# Exploring a minibinder for sporulation protein YqfC

The target is sporulation protein YqfC from Domibacillus.

Target sequence: MKWMGKMAGLPEDAVGRIPRVVIIGKSKIAVYNAEKLEQFTDQSVRIQLSDATLEIQGKLLEVIELMPAEVVIEGNITSVCMKEKKRG

Starting binder: MSEEEIMEELKELIKELQKITRALRKKKEEAESDHDDEEEEIIERAIEIVEEAANKLLEMYIAIAKAAA

Predicted structure:
């Protein structure tokens, strides 16, 4: 795996379509390749991924970084749950 | 205006709305402490409006980013 031609050294498929959720410490979550925002308040965030729903509970939640394929959320995070879903 | 320019403006608007929400929450805490029910209710309604606006802008940002991918 090489370098940027594969989007920062990740497998080509993983960078282009696979959602990634990275929990950084106890106060930040980076979400890659989100499909849709369903809810965002300072206490609750719900983001639809390709085959799961990401639910975040906390306080003072806010977006601190926003890029085409990346949303970084910061705050007092109390729970992170990934529900297998895309019921269809 | 290009998709990239629109997305950058949406990002800035979202950040500004979050600043307003933080300020409103601090004022709500002050109103609660003072037992000012009328002010607290007005602030609550303002927070709801600002959060909904920020949600819609973020929803739009993500949708545009997906369409451009």
């Amino acid at each position: 795996m090489k370098w940027m031609g594969k989007m920062a050294g990740l497998p080509e498929d993983a960078v282009g379509r696979i959602p990634r959720v990275v929990i950084i410490g106890k106060s930040k979550i980076a979400v890659y390749n989100a499909e849709k925002l369903e809810q965002f308040t300072d206490q609750s965030v719900r983001i639809q991924l390709s085959d799961a729903t990401l639910e975040i509970q906390g306080k003072l939640l806010e977006v601190i970084e926003l890029m085409p394929a990346e949303v970084v959320i910061e705050g007092n995070i109390t729970s992170v749950c990934m529900k297998e879903k895309k019921r269809g | 205006m290009s998709e990239e320019e629109i997305m950058e403006e949406l990002k800035e608007l979202i950040k500004e709305l979050q600043k307003i929400t933080r300020a409103l929450r601090k004022k709500k805490e002050e109103a609660e402490s003072d037992h000012d029910d009328e002010e607290e209710e007005i602030i609550e309604r303002a927070i709801e409006i600002v959060e909904e606006a920020a949600n819609k802008l973020l929803e739009m940002y993500i949708a545009i980013a997906k369409a451009a991918a």

All structures and outcomes here are model predictions rather than experimental results.

## Variant 1

Q: With histidine in place of Glu51 and methionine in place of Tyr61, does the binder hold the target more tightly than the starting template?

A: No; predicted binding is weaker. In the template, Glu51 sits near the similarly charged target Asp42, and Tyr61 hydrogen-bonds to the backbone of target Leu66. The variant cannot be placed reliably, leaving the cause open.

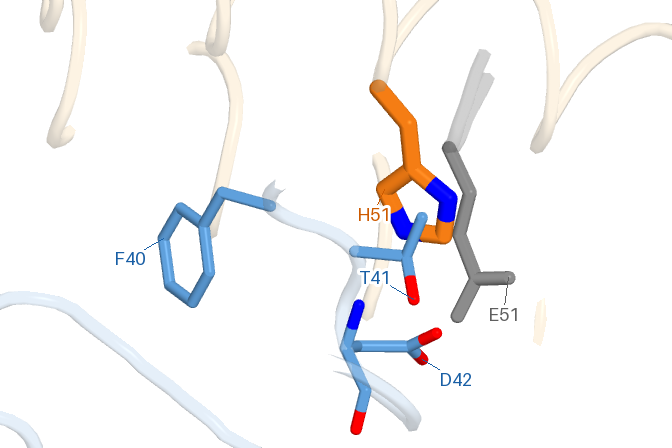
Histidine (orange) in place of Glu51 (gray), with target Phe40, Thr41 and Asp42 (blue). Each close-up shows one of several predicted models, with close polar atoms joined by dashes; a bond that most other predictions lack is treated as absent in the text.

## Variant 2

Q: Do valine in place of Gln18 and methionine in place of Glu59 make a weaker or stronger partner?

A: Far weaker, the prediction suggests, with no dependable pose. Gln18 hydrogen-bonds to the backbone of target Val63, which valine's side chain cannot do. Disturbing Glu59's contact with target Leu37 may also contribute.

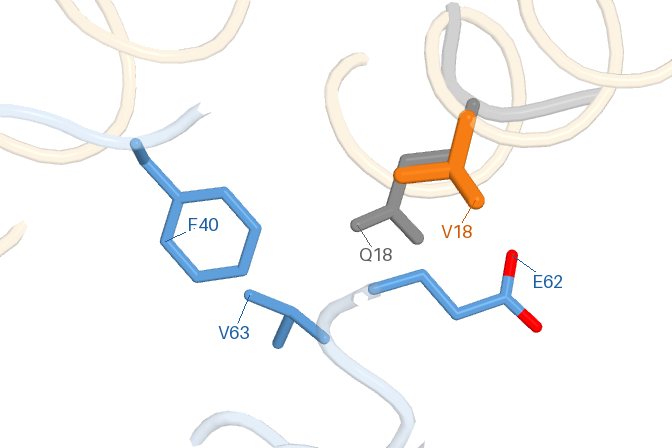
Valine in place of Gln18, overlaid on the template's pose, with target Phe40, Glu62 and Val63.

## Variant 3

Q: Do histidine in place of Glu51 and arginine in place of Lys66 damage the interface?

A: No, predicted binding benefits, and this becomes the template. His51 rests against target Thr41 and hydrogen-bonds to target Asp42, plausibly relieving charge repulsion. Arg66 trades a salt bridge with target Glu35 for a backbone hydrogen bond at target Ala34. Methionine now looks the likelier problem in variant 1.

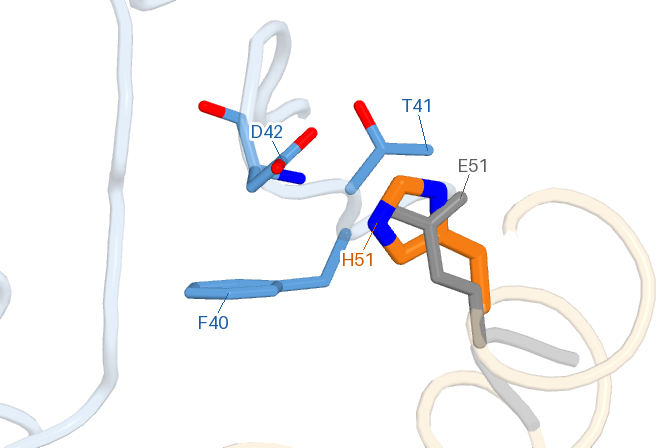
Histidine in place of Glu51, with target Phe40, Thr41 and Asp42.

## Variant 4

Q: Which direction does binding move with isoleucine in place of Arg22 and leucine in place of Ala69?

A: Sharply downward in the prediction, and no clear pose emerges. Arg22 forms a salt bridge with target Glu62, whereas Ala69 only grazes target Arg17, so losing the charge is the more plausible cause.

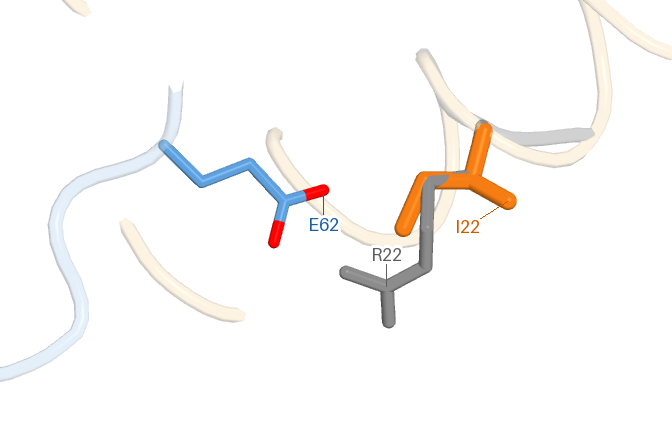
Isoleucine in place of Arg22, overlaid on the template's pose, with target Glu62.

## Variant 5

Q: With glutamate in place of Ala23 and threonine in place of Asn55, is binding tighter?

A: Yes, it is predicted to be much tighter, and both edits enter the template. Thr55 keeps the hydrogen bond to the backbone of target Phe40 and adds packing against target Leu37, perhaps through its methyl group. Position 23 has no lasting target contact, though its contribution cannot be excluded.

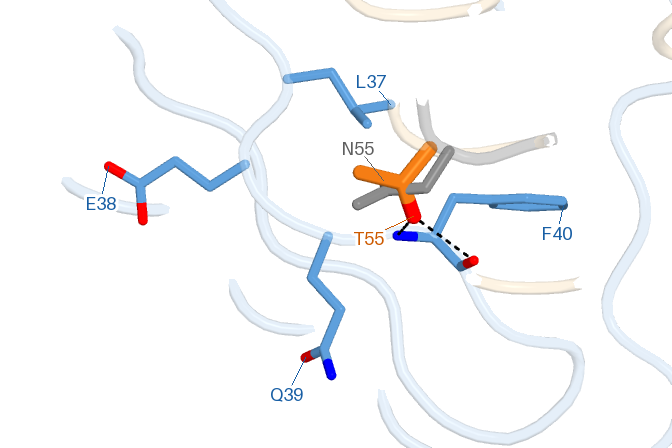
Threonine in place of Asn55, with target Leu37, Gln39 and Phe40.

## Variant 6

Q: Do leucine in place of Gln18 and methionine in place of Leu58 make a weaker or stronger partner?

A: Much weaker, as modelled, with no trustworthy pose. Gln18's hydrogen-bonding amide is again removed. Flexible methionine may also fit less well where Leu58 nestles among target Leu37, Phe40, Val63 and Leu66.

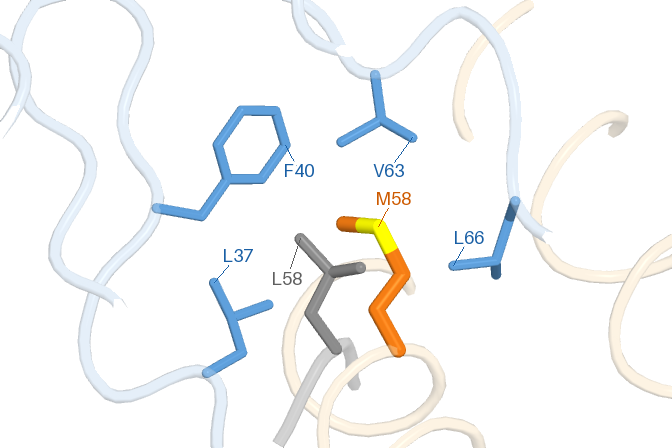
Methionine in place of Leu58, with target Leu37, Phe40, Val63 and Leu66.

## Variant 7

Q: Do tryptophan in place of Tyr61 and glutamine in place of Arg66 damage the interface?

A: Yes, predicted binding suffers. Trp61 still lies against target Leu66 and Met67 but loses tyrosine's hydrogen bond. Gln66 bonds to the backbone of target Ala34, as arginine does, and also Glu35, so suspicion falls on position 61.

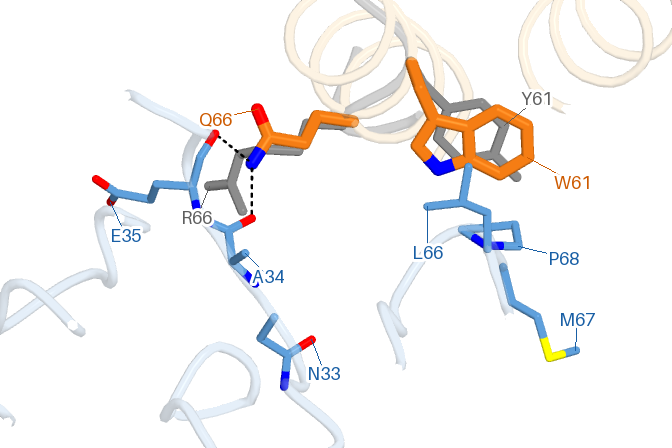
Tryptophan in place of Tyr61 and glutamine in place of Arg66, with target Ala34, Glu35, Leu66 and Met67.

## Variant 8

Q: Which direction does binding move with arginine in place of Tyr61 and alanine in place of Arg66?

A: Steeply downward, as computed, leaving the pose uncertain. Losing the ring against target Leu66 and Met67 could matter, as could losing Arg66's bond to target Ala34.

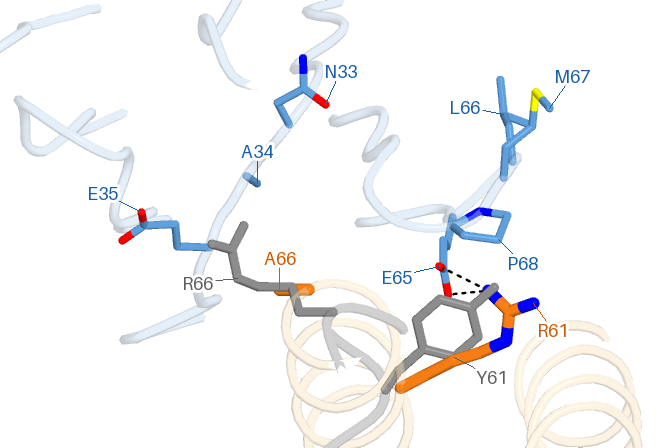
Arginine in place of Tyr61 and alanine in place of Arg66, with target Ala34, Glu35, Leu66 and Met67.

## Variant 9

Q: With leucine in place of Met7 and alanine in place of Glu59, is binding tighter?

A: No; modelled binding is weaker. Met7 leans on target Pro68, which the shorter leucine scarcely reaches, while Ala59 still meets target Leu37. Binder His51 also loses its bond to the backbone of target Asp42. Either loss may contribute.

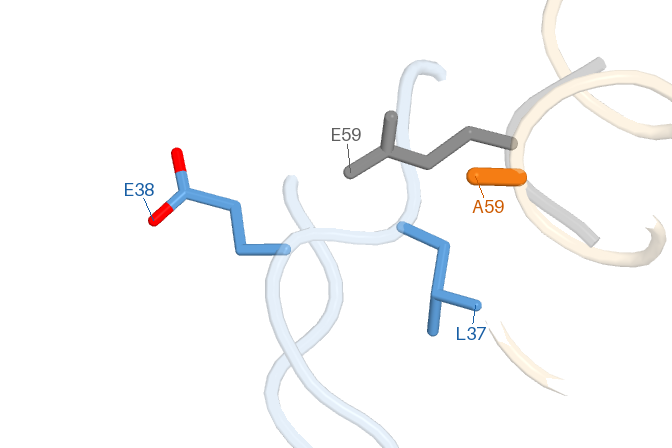
Alanine in place of Glu59, with target Leu37 and Glu38.

## Variant 10

Q: Does tyrosine in place of both Arg25 and Glu59 make a weaker or stronger partner?

A: Far weaker, by prediction, with no reliable placement. Tyrosine cannot reproduce Arg25's salt bridge with target Asp42, and a ring at position 59 might crowd target Leu37.

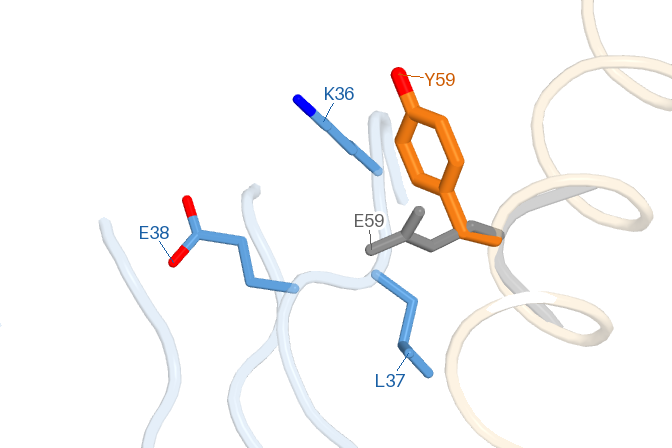
Tyrosine in place of Glu59, overlaid on the template's pose, with target Lys36, Leu37 and Glu38.

## Variant 11

Q: Do methionine in place of Lys15 and asparagine in place of Arg22 damage the interface?

A: Yes, binding is expected to suffer. Met15 gains packing against target Val63 and Glu65, but Asn22 offers target Glu62 only a hydrogen bond, and binder His51 loses its bonds to target Asp42. The new packing apparently cannot offset those bonds and the missing salt bridge.

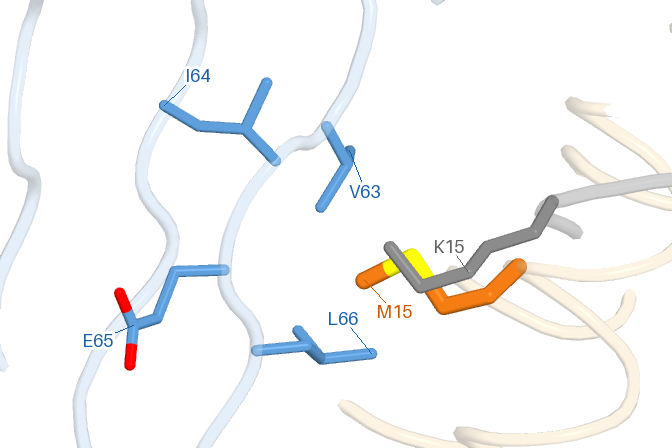
Methionine in place of Lys15, with target Val63 and Glu65.

## Variant 12

Q: Which direction does binding move with tryptophan in place of Leu58 and phenylalanine in place of Tyr61?

A: Far downward in the model. Both residues keep their packing partners and add target Val71 and Pro68, respectively. However, phenylalanine lacks the hydroxyl for bonding to target Leu66, and tryptophan may be too bulky. Touching more residues need not mean fitting better.

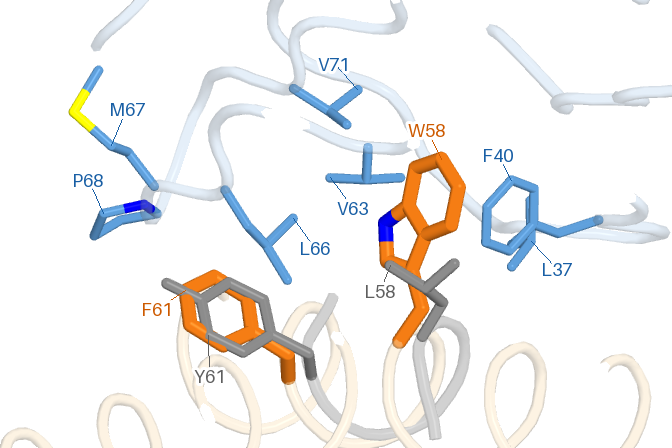
Tryptophan in place of Leu58 and phenylalanine in place of Tyr61, with target Phe40, Leu66, Pro68 and Val71.

## Variant 13

Q: With isoleucine in place of Ala54 and alanine in place of Glu59, is binding tighter?

A: Yes, predicted binding tightens, and this becomes the template. Ile54 presses against target Phe40, which alanine hardly reaches, while Ala59 largely withdraws from target Leu37. Since Ala59 also appears in variant 9, the added hydrophobic packing is the likelier benefit.

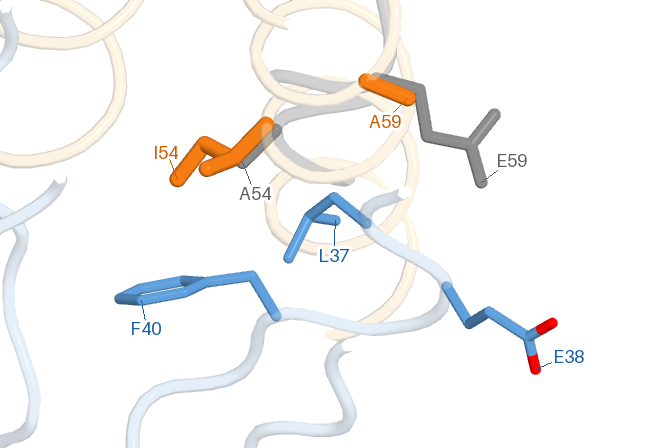
Isoleucine in place of Ala54 and alanine in place of Glu59, with target Leu37, Glu38 and Phe40.

## Variant 14

Q: Do glutamine in place of His51 and lysine in place of Arg66 make a weaker or stronger partner?

A: Neither, by prediction, so the template stays. Gln51 preserves the bond to the backbone of target Asp42 and adds one to its side chain. Lys66 exchanges the bond to target Ala34 for a salt bridge with target Glu35. Both seem workable substitutes.

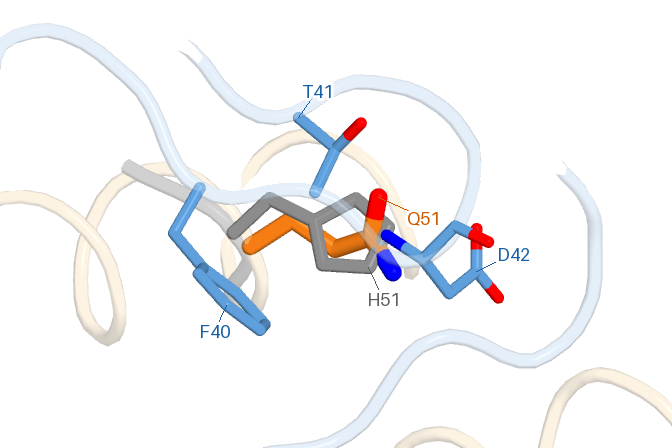
Glutamine in place of His51, with target Phe40, Thr41 and Asp42.

## Variant 15

Q: Do glutamate in place of Ile49 and serine in place of Ala68 damage the interface?

A: No, computed binding holds, and the template is unchanged. Neither position steadily touches the target before or after, which probably explains the tolerance.

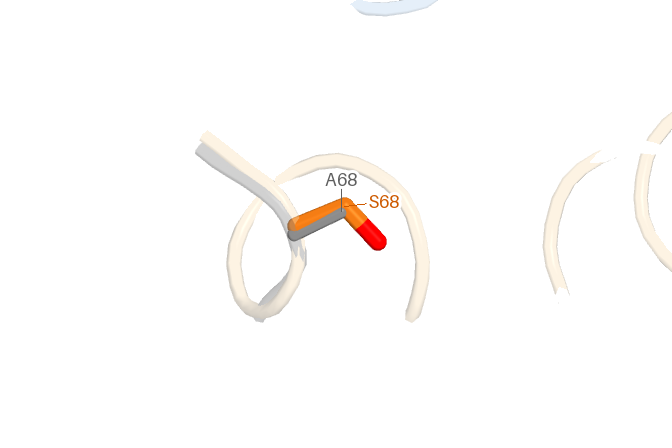
Serine in place of Ala68, with no target residue close enough to draw.

## Variant 16

Q: Which direction does binding move with lysine in place of Met7 and aspartate in place of His51?

A: Strongly downward, as predicted. Asp51 loses the backbone hydrogen bond and puts negative charge beside target Asp42, likely restoring repulsion. Lys7 also gives up most of the contact with target Pro68.

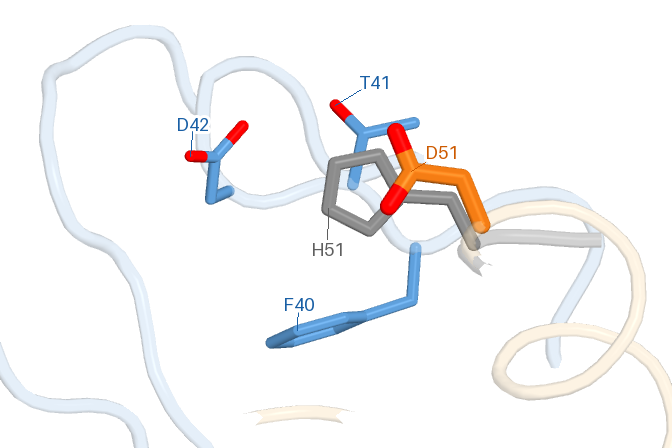
Aspartate in place of His51, with target Phe40, Thr41 and Asp42.

## Variant 17

Q: With glycine in place of Leu13 and isoleucine in place of Lys27, is binding tighter?

A: No, modelled binding is essentially unchanged, and neither edit is kept. Both positions remain without steady target contacts. Glycine can destabilize a helix, but no cost is evident here.

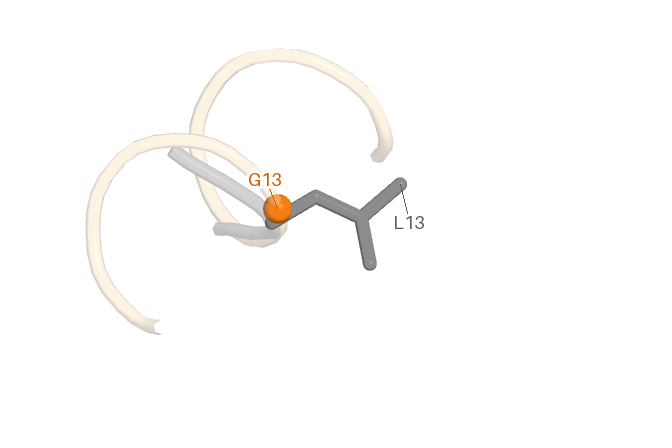
Glycine in place of Leu13, with no target residue close enough to draw.

## Variant 18

Q: Do lysine in place of Arg22 and aspartate in place of Ala69 make a weaker or stronger partner?

A: Apparently neither in the prediction, so the template stands. Lys22 maintains the salt bridge with target Glu62, suggesting that charge is what counts there. Asp69 adds one with target Arg17, without a clear net benefit.

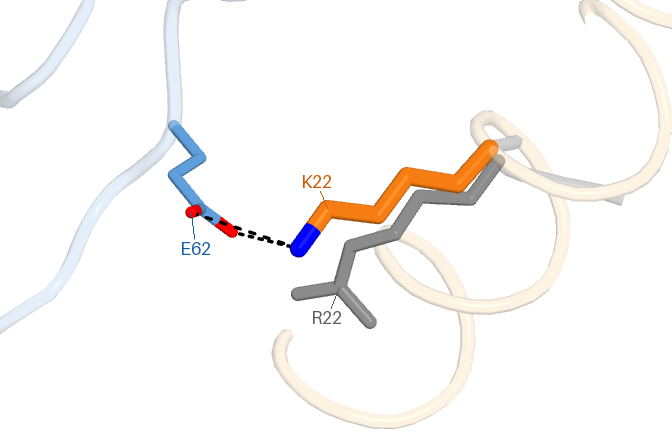
Lysine in place of Arg22, with target Glu62.

## What this target wants

The best design is variant 13, predicted to bind far better than the start. It carries Glu23, His51, Ile54, Thr55, Ala59 and Arg66.

Final binder: MSEEEIMEELKELIKELQKITRELRKKKEEAESDHDDEEEEIIERAIEIVHEAITKLLAMYIAIARAAA

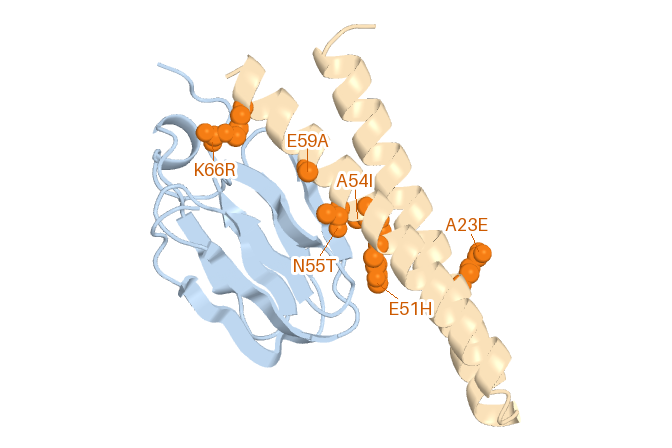
The final complex, with the target pale blue, the binder pale orange and side chains that differ from the start as orange spheres.

The predictions favor a hydrophobic center, with binder Ile54, Leu58 and Ile62 covering target Leu37, Phe40, Leu66 and Val71, and Met7 reaching target Pro68. Around it, they favor side chains that hydrogen-bond to the target's backbone: binder Gln18, Thr55 and Tyr61, plus histidine or glutamine at position 51.

Positive charges at binder positions 22 and 25 complement target Glu62 and Asp42, and either arginine or lysine appears acceptable at 22 and 66.

The predictions disfavor variants with an acid at binder position 51, a nonpolar residue at 18, a neutral one at 22 or 25, or the tested replacements for Met7, Leu58 and Tyr61. Because the edits come in pairs, each single-position preference remains an inference.